Antibody Fv Mutations Against a YCII-Related Domain-Containing Protein

The target, a YCII-related domain-containing protein or one domain of it: MRRDTKRSIMSRFLVLYRSAVSAAEQMATADPESGAESMKAWMDWAARAGDAIVELGSPTQSVAGGEPGSFIGGYSIMQADDLAGVTAALAEHPHRGWGGTIEILEMLEIPGM

The starting antibody Fv: VH: QVQLQESGPGLVKPSETLSLTCTVSGFSREIYVSHWVRQAPGKGLEWLGVIYKSGTTLYNTPFTSRLTISVDTSKNQFSLKLSSVTAADTAVYYCARNSFDFNYHWGQGTLVTVSS VL: EIVLTQSPDFQSVTPKEKVTITCRASQSVLYDLHWYQQKPDQSPKLLIKHASTLVSGIPSRFSGSGSGTDFTLTINSLEAEDAATYYCQQGESLHPTFGQGTKLEIK

Here is the predicted structure of the unmutated complex.
Amino acid sequence: MRRDTKRSIMSRFLVLYRSAVSAAEQMATADPESGAESMKAWMDWAARAGDAIVELGSPTQSVAGGEPGSFIGGYSIMQADDLAGVTAALAEHPHRGWGGTIEILEMLEIPGM
Amino acid sequence: QVQLQESGPGLVKPSETLSLTCTVSGFSREIYVSHWVRQAPGKGLEWLGVIYKSGTTLYNTPFTSRLTISVDTSKNQFSLKLSSVTAADTAVYYCARNSFDFNYHWGQGTLVTVSS
Amino acid sequence: EIVLTQSPDFQSVTPKEKVTITCRASQSVLYDLHWYQQKPDQSPKLLIKHASTLVSGIPSRFSGSGSGTDFTLTINSLEAEDAATYYCQQGESLHPTFGQGTKLEIK
Repeated sequence: MRRDTKRSIMSRFLVLYRSAVSAAEQMATADPESGAESMKAWMDWAARAGDAIVELGSPTQSVAGGEPGSFIGGYSIMQADDLAGVTAALAEHPHRGWGGTIEILEMLEIPGM
Repeated sequence: QVQLQESGPGLVKPSETLSLTCTVSGFSREIYVSHWVRQAPGKGLEWLGVIYKSGTTLYNTPFTSRLTISVDTSKNQFSLKLSSVTAADTAVYYCARNSFDFNYHWGQGTLVTVSS
Repeated sequence: EIVLTQSPDFQSVTPKEKVTITCRASQSVLYDLHWYQQKPDQSPKLLIKHASTLVSGIPSRFSGSGSGTDFTLTINSLEAEDAATYYCQQGESLHPTFGQGTKLEIK
């Protein structure tokens, strides 16, 4: 017998993978072995992160705007109870191991949506 | 086993260029970042800069006018040049490298003395 | 530039005692804070990564805690071999910085 507790609302986060090296530069220097190593590292991370990942995301290339010296090379959409949870899920993300940084933005609810 | 070894002159004259090479062996990752760090005698650690496999560099701000870091991926080497040295540049210089496994590999360090 | 300030600069300690070293960042670094041990004439050795993750092979008497701007390294039962200088370090690619160091000596 149980009271019906319908409530497990996780916050959503837009995760930006930043680097001094643009996606185009990385692709220009990539070879099949580097590409395979990168893909494997990302898939291994994704398996560890599990349900924290809402959308694994895509590589991105800045085409207008942006900040000099800090390219957004990709993104993910993640979920967790709070910032501590999403930060823990990202702690060993391969992007930081390659000299990148990770920016985390909380996706806010739009009133009336 | 992964090993990093610094090499270069241990004595450099003031106003000249300090030049070091780090040779990496046993490292099996295809994607990595490589660092230079120094430590003046009796002082703390000072990060100098990083180079990506692609050749892109980031330098610590005080060194942007004097520091050049370069990489030779075919030899698994990366190098440091620091121009216009003074006695304040006397330090133990360390090279280091890491990859996505978060295992940092450090060289043994090499003392470079700036003196006449 | 993110400035890391350690406390204390120097501490003389007795074996078996609990030792606490703090690191304060001038702005939030979330969990991107790491602890190194350096013995005389040796390269720095990573102890704790990402604020609290113990590196494989490091004795369990070492632990780390904190997030944001305030971090702590704890040695729960000091051993003689732990006499060394300890550094905190933030970041890995965008202007990493080190704290000024905390030297531990055995009484």

The site includes two helical stretches of the target. One presents the acidic Glu33 and Glu37, while the other runs from Thr87 past Arg96 to Trp98. Target Ala20, Val21, Glu25 and Thr101 add further surface.

All structures here are computed rather than measured, as is every verdict on whether a mutation strengthens, weakens or preserves binding. Numbering is sequential along each chain and follows no antibody scheme. Each mutant is built on and compared with the reference, the best design so far.

1. Problem: Heavy-chain Ile31, in CDR-H1, rests against target Ser34, Ser38 and Trp98, and its backbone hydrogen-bonds to Glu37. Does the I31Y mutant gain or lose predicted affinity? Solution: Neither; predicted affinity is about conserved, and the reference stands. Tyr31 makes no steady contact, but heavy-chain Arg29 gains a salt bridge to target Glu33, which may compensate.

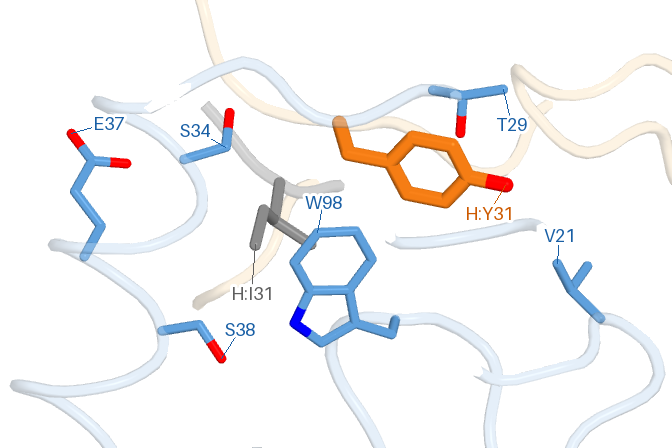
Heavy-chain I31Y, with the old side chain gray, the new one orange, and target residues including Ser34, Glu37 and Trp98 blue. Each close-up shows one of several predicted models, with close polar atoms joined by dashes; the description keeps to bonds found in a majority of the models.

2. Problem: Heavy-chain Phe102, in CDR-H3, lies against target Glu92, Arg96 and Gly97. Is F102R predicted to be affinity-enhancing, affinity-reducing or affinity-neutral? Solution: Affinity-reducing in the model, so Phe102 stays. The mutant cannot be placed reliably on the target. Plausibly, a positive charge beside target Arg96 is a poor substitute for an aromatic face.

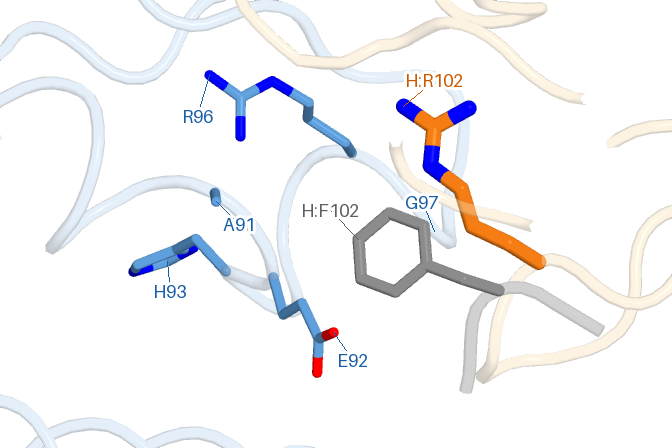
Heavy-chain F102R with target Glu92, Arg96 and Gly97.

3. Problem: Heavy-chain I31H replaces the isoleucine touching target Ser34, Ser38 and Trp98. Which way does predicted affinity shift? Solution: Neither way; it is expected to be about unchanged, and Ile31 stays. His31 keeps only the Trp98 contact, suggesting that packing against the serines is dispensable here.

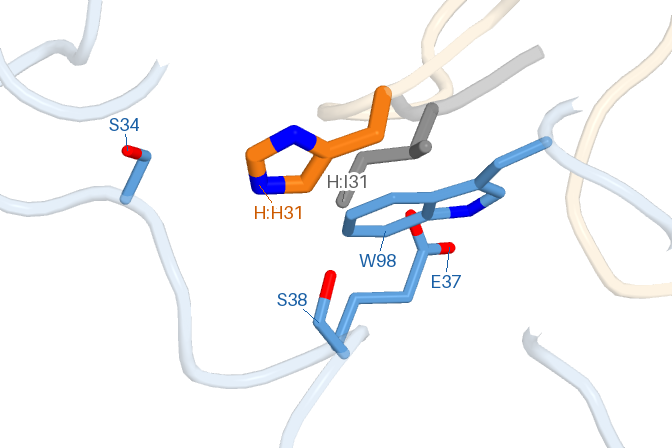
Heavy-chain I31H with target Ser34, Glu37, Ser38 and Trp98.

4. Problem: Heavy-chain Glu30 touches target Glu33 and Ser34, lies near Asp31, and bonds through its backbone to Glu37. Does E30T gain or lose predicted affinity? Solution: It gains predicted affinity and becomes the reference. Thr30 keeps the packing and backbone bond and adds a hydrogen bond to Glu37, while light-chain Asp32 forms a salt bridge with target Arg96. The likely benefit is relief from repulsion by target Asp31 and Glu33.

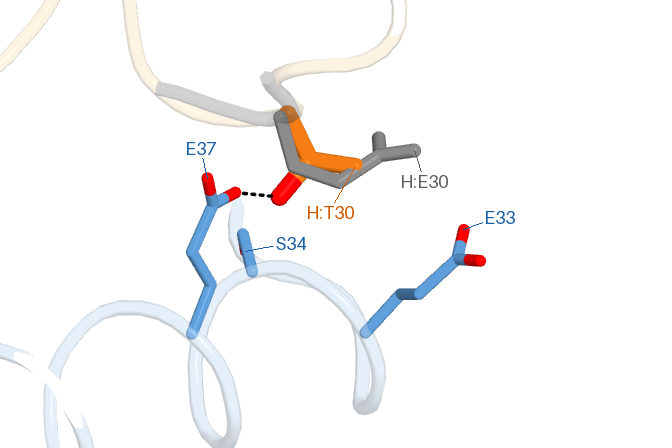
Heavy-chain E30T with target Glu33, Ser34 and Glu37.

5. Problem: Heavy-chain Arg29 now forms a salt bridge with target Glu37. How would you categorise R29S? Solution: Affinity-neutral by prediction, so Arg29 remains. Ser29 hydrogen-bonds to the same glutamate, which may make up for the lost charge pair.

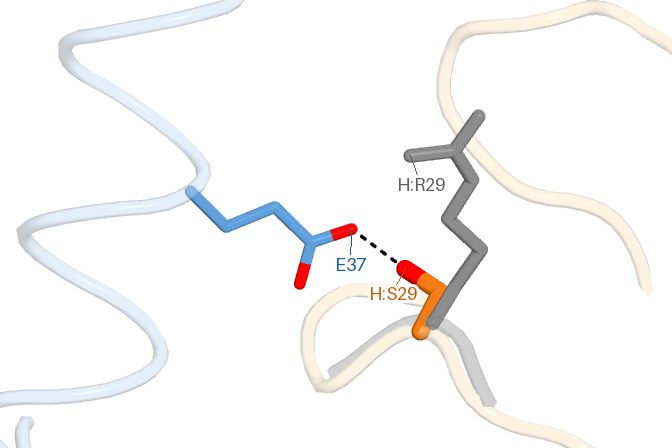
Heavy-chain R29S with target Glu37.

6. Problem: Heavy-chain Ser99, in CDR-H3, only grazes target Gly97. In which direction does S99Y move predicted affinity? Solution: Sharply downward in the model, and the reference stands. No dependable bound arrangement emerges, so contacts cannot explain the drop. A bulky ring may simply lack room there.

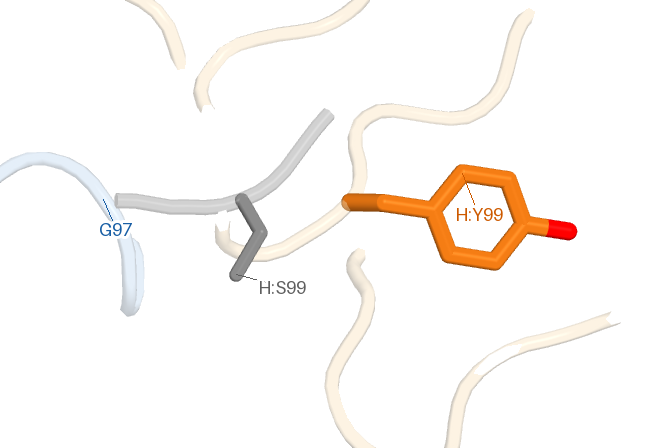
Heavy-chain S99Y with target Gly97.

7. Problem: Heavy-chain Phe100 presses against target Glu37, Ala41 and Pro94. Does F100G, which removes the side chain, gain or lose predicted affinity? Solution: It gains predicted affinity and is carried forward. Gly100 just brushes target Pro94, Gly97 and Trp98, and heavy-chain Ile31 picks up packing against Glu37. The ring may have crowded the site despite its contacts, or glycine may let the loop settle more comfortably.

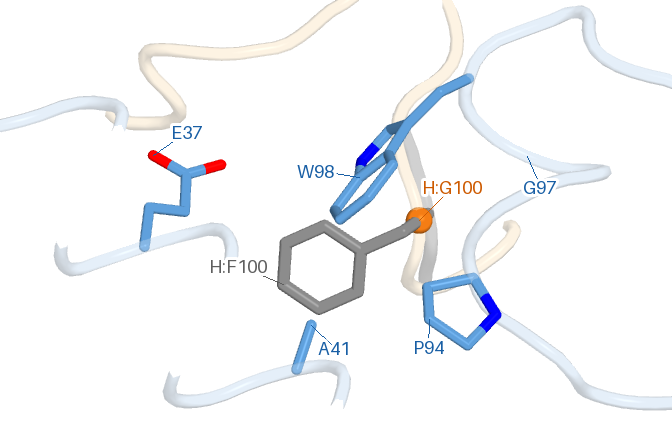
Heavy-chain F100G with target Glu37, Ala41, Pro94 and Trp98.

8. Problem: Light-chain Asp32, in CDR-L1, forms a salt bridge with target Arg96. Is D32Y enhancing, reducing or neutral? Solution: Neutral for computed affinity, so Asp32 stays. Tyr32 lies against target Ala91 and Arg96 and hydrogen-bonds to Arg96 and the Leu90 backbone. Light-chain Glu92 takes over the salt bridge, so one way of holding the arginine apparently replaces another.

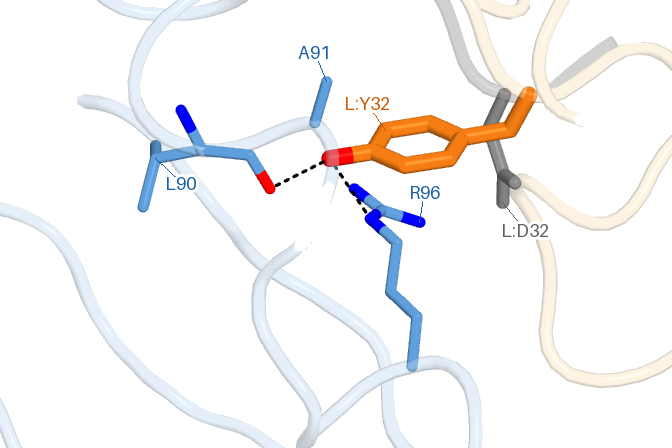
Light-chain D32Y with target Leu90, Ala91 and Arg96.

9. Problem: Heavy-chain Thr30 and Ile31 together cover target Glu33, Ser34, Glu37, Ser38 and Trp98. Which way does T30S/I31H shift predicted affinity? Solution: Downward, by a large predicted margin, and neither mutation is kept. Ser30 hydrogen-bonds to Glu33 but loses the side-chain bond to Glu37. His31 makes backbone bonds to Glu37 and Trp98 but packs only against Trp98. Loosening both positions may weaken the hold on the helix. I31H alone is neutral in an earlier background, and T30S is untested alone, so neither can be singled out.

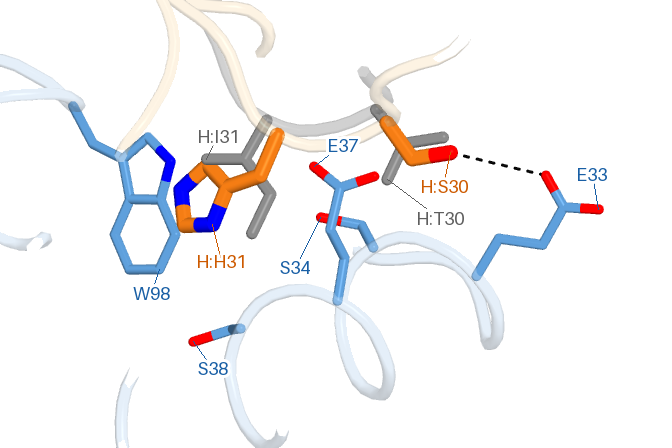
Heavy-chain T30S/I31H with target Glu33, Ser34, Glu37 and Trp98.

10. Problem: Heavy-chain Ser54, in CDR-H2, sits against target Glu25. Does S54H gain or lose predicted affinity? Solution: Neither; modelled affinity is about conserved, and the reference stands. His54 touches target Thr29 instead, apparently an even exchange.

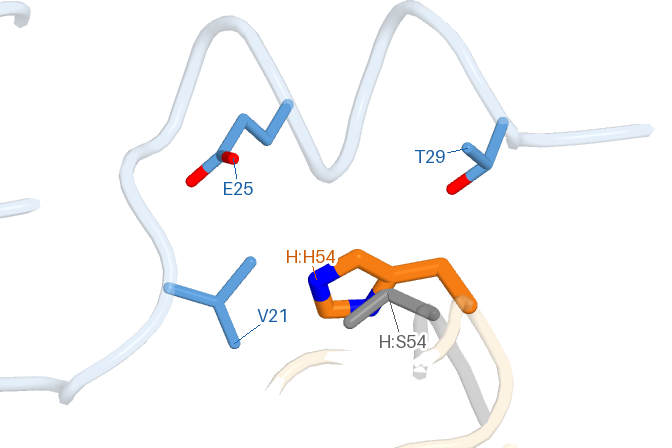
Heavy-chain S54H with target Val21, Glu25 and Thr29.

11. Problem: Heavy-chain S54L puts a hydrophobic side chain in place of that same serine beside target Glu25. Which category does it fall into? Solution: Affinity-reducing by prediction, so it is not kept. Leu54 also reaches target Thr29, but heavy-chain Thr56 loses its hydrogen bond to Glu25. Since histidine is tolerated, size alone is an unlikely cause; leucine may disturb the polar surroundings of the glutamate.

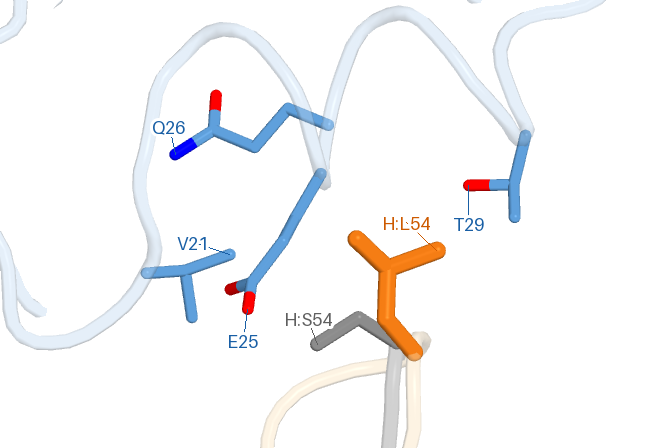
Heavy-chain S54L with target Val21, Glu25, Gln26 and Thr29.

12. Problem: Heavy-chain Ser54 touches target Glu25, and light-chain Tyr31, in CDR-L1, touches target Thr87. Where does S54T/Y31L send predicted affinity? Solution: Upward; affinity is expected to rise, and this mutant becomes the reference. Thr54 fits against target Val21 and Thr29, while Leu31 meets Thr87 and Ala88. Either may improve packing on these small side chains, but their contributions cannot be separated.

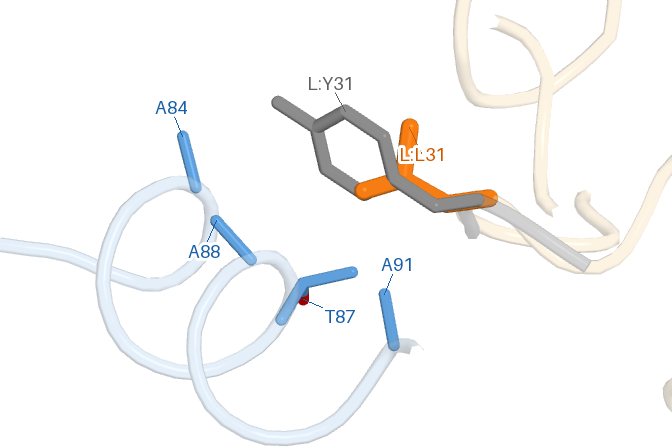
Light-chain Y31L with target Ala84, Thr87, Ala88 and Ala91.

13. Problem: Heavy-chain Thr54 now contacts target Val21 and Thr29. Does T54V, exchanging a hydroxyl for a methyl, gain or lose predicted affinity? Solution: Neither; computed affinity holds about level, and Thr54 stays. Val54 makes the same contacts, suggesting that the compact branched shape suffices without the hydroxyl.

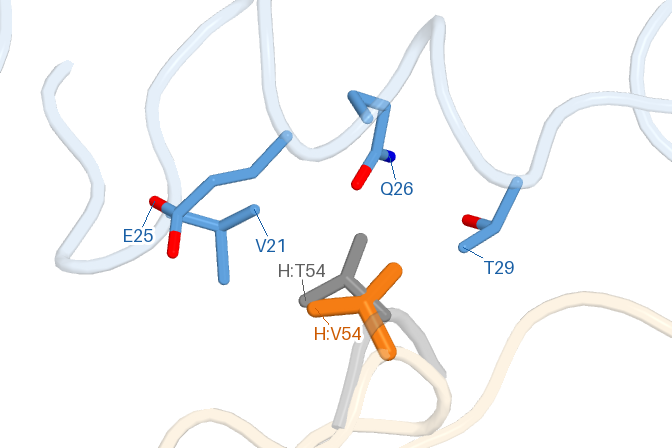
Heavy-chain T54V with target Val21, Glu25, Gln26 and Thr29.

14. Problem: Heavy-chain Ser99 lightly touches target Glu37, Gly97 and Trp98. Is S99I enhancing, reducing or neutral? Solution: It reduces predicted affinity, so Ser99 remains. Ile99 finds no lasting contact, and light-chain Leu31 and Asp32 lose packing against target Ala88 and Arg96, although other contacts appear. Taken with S99Y, this suggests that the position has room only for a small residue.

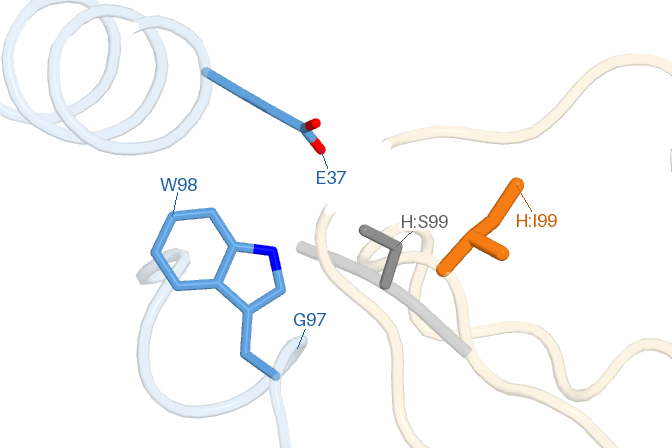
Heavy-chain S99I with target Glu37, Gly97 and Trp98.

15. Problem: Heavy-chain Ile31 lies against target Ser34, Glu37, Ser38 and Trp98. Which way does I31N shift predicted affinity? Solution: In neither direction; the prediction hardly moves, and Ile31 stays. Asn31 still touches Ser34 and Trp98 and keeps its backbone bond to Glu37. A new hydrogen bond to the Ser34 backbone may offset the lost packing.

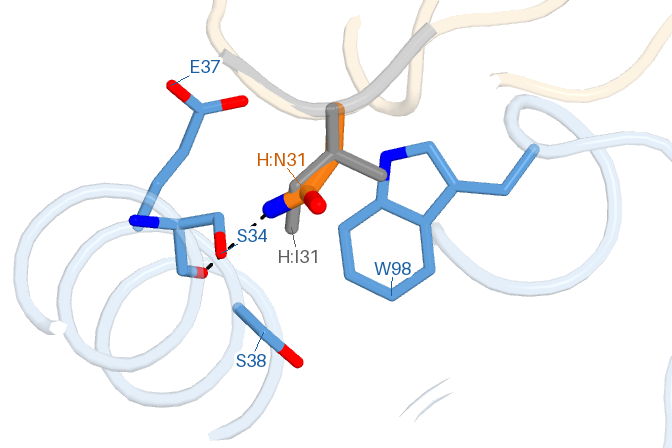
Heavy-chain I31N with target Ser34, Glu37, Ser38 and Trp98.

16. Problem: Light-chain Gly91 and Ser93, in CDR-L3, scarcely reach target Thr101. Does G91R/S93R gain or lose predicted affinity? Solution: Neither; expected affinity is about conserved, and the reference stands. Arg91 has no stable target partner, and Arg93 only skims Thr101. Both probably remain too loosely engaged to matter.

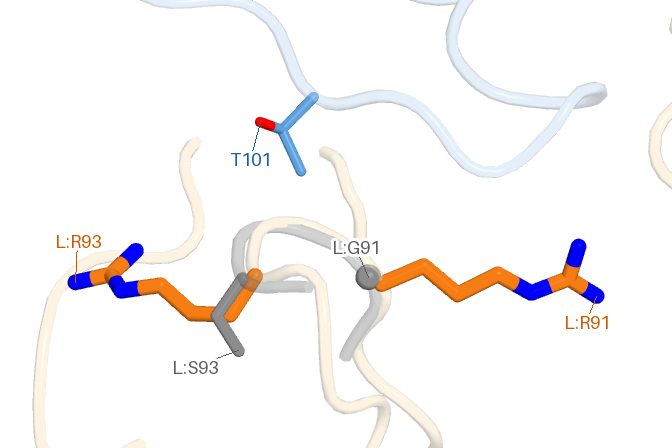
Light-chain G91R/S93R with target Thr101.

17. Problem: Heavy-chain Ile31 contacts target Ser34, Glu37, Ser38 and Trp98, while heavy-chain Phe102 covers target Arg96 and Gly97. How would you categorise I31Y/F102W? Solution: Affinity-reducing in the model, so neither mutation is kept. Tyr31 hydrogen-bonds to target Gln26 and touches Ser38 and Trp98, and Trp102 retains the partners of phenylalanine. These contacts do not explain the loss. The earlier neutral result for I31Y casts suspicion on the larger tryptophan, but the background differs.

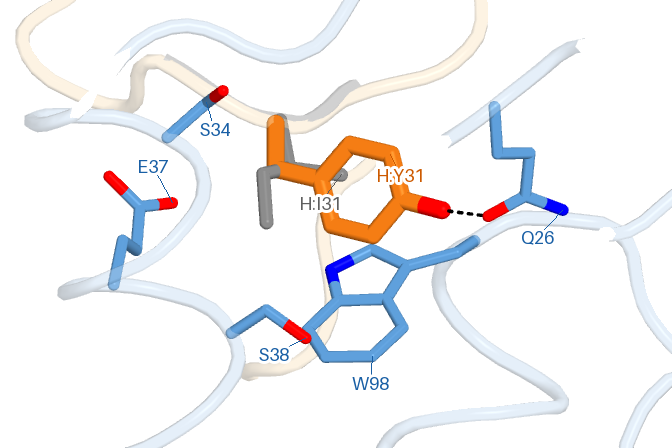
Heavy-chain I31Y with target Gln26, Glu37, Ser38 and Trp98.

18. Problem: Heavy-chain Thr30 touches target Glu33 and Ser34 and hydrogen-bonds to Glu37. In which direction does T30Y shift predicted affinity? Solution: Neither; modelled affinity is about unchanged, and Thr30 stays. Tyr30 lies against all three, with backbone bonds to Ser34 and Glu37. That two such different uncharged residues serve equally supports charge repulsion as the drawback of the original glutamate.

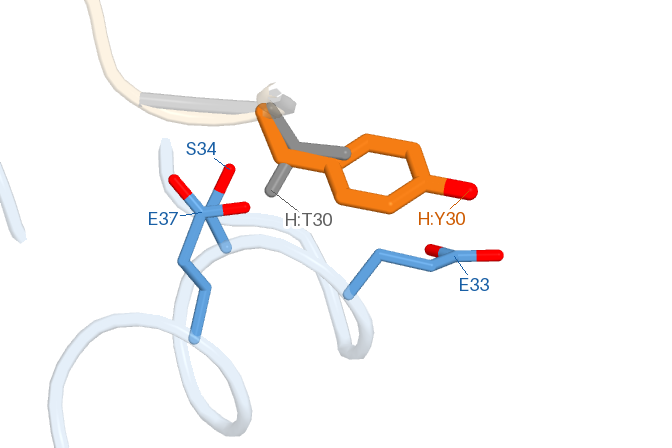
Heavy-chain T30Y with target Glu33, Ser34 and Glu37.

The best design overall carries heavy-chain E30T/S54T/F100G and light-chain Y31L. It is predicted to bind far better than the start, and its interface is modelled with confidence.

Its sequence: VH: QVQLQESGPGLVKPSETLSLTCTVSGFSRTIYVSHWVRQAPGKGLEWLGVIYKTGTTLYNTPFTSRLTISVDTSKNQFSLKLSSVTAADTAVYYCARNSGDFNYHWGQGTLVTVSS VL: EIVLTQSPDFQSVTPKEKVTITCRASQSVLLDLHWYQQKPDQSPKLLIKHASTLVSGIPSRFSGSGSGTDFTLTINSLEAEDAATYYCQQGESLHPTFGQGTKLEIK

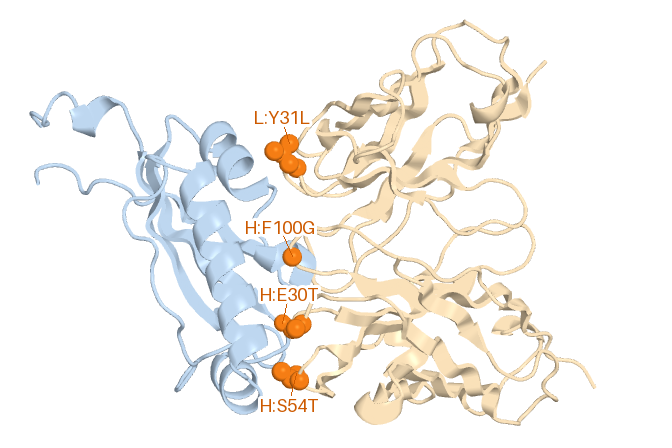
The whole final complex, with the target pale blue, the binder pale orange, and side chains that differ from the start as orange spheres.

What does this target want from a binder? Along its acidic helix, the predictions favor an uncharged residue at heavy-chain position 30, with CDR-H1 backbone bonds to target Glu37. Heavy-chain position 31, beside target Trp98, accepts several single replacements. In CDR-H3 they favor small residues, Ser99 and Gly100, followed by Phe102 against target Arg96 and Gly97.

In CDR-H2, Tyr52 rests on target Ala20, Val21 and Gly99, though it is never varied, and a compact threonine or valine suits position 54. On the light chain, the favored design sets Leu31 against target Thr87 and Ala88 and His50 against target Ala91 and Glu92, with either aspartate or tyrosine at position 32 able to partner target Arg96.

On the heavy chain, the predictions argue against a negative charge at position 30, leucine at 54, bulk at 99, phenylalanine at 100 and arginine at 102, as well as the pairs T30S/I31H and I31Y/F102W.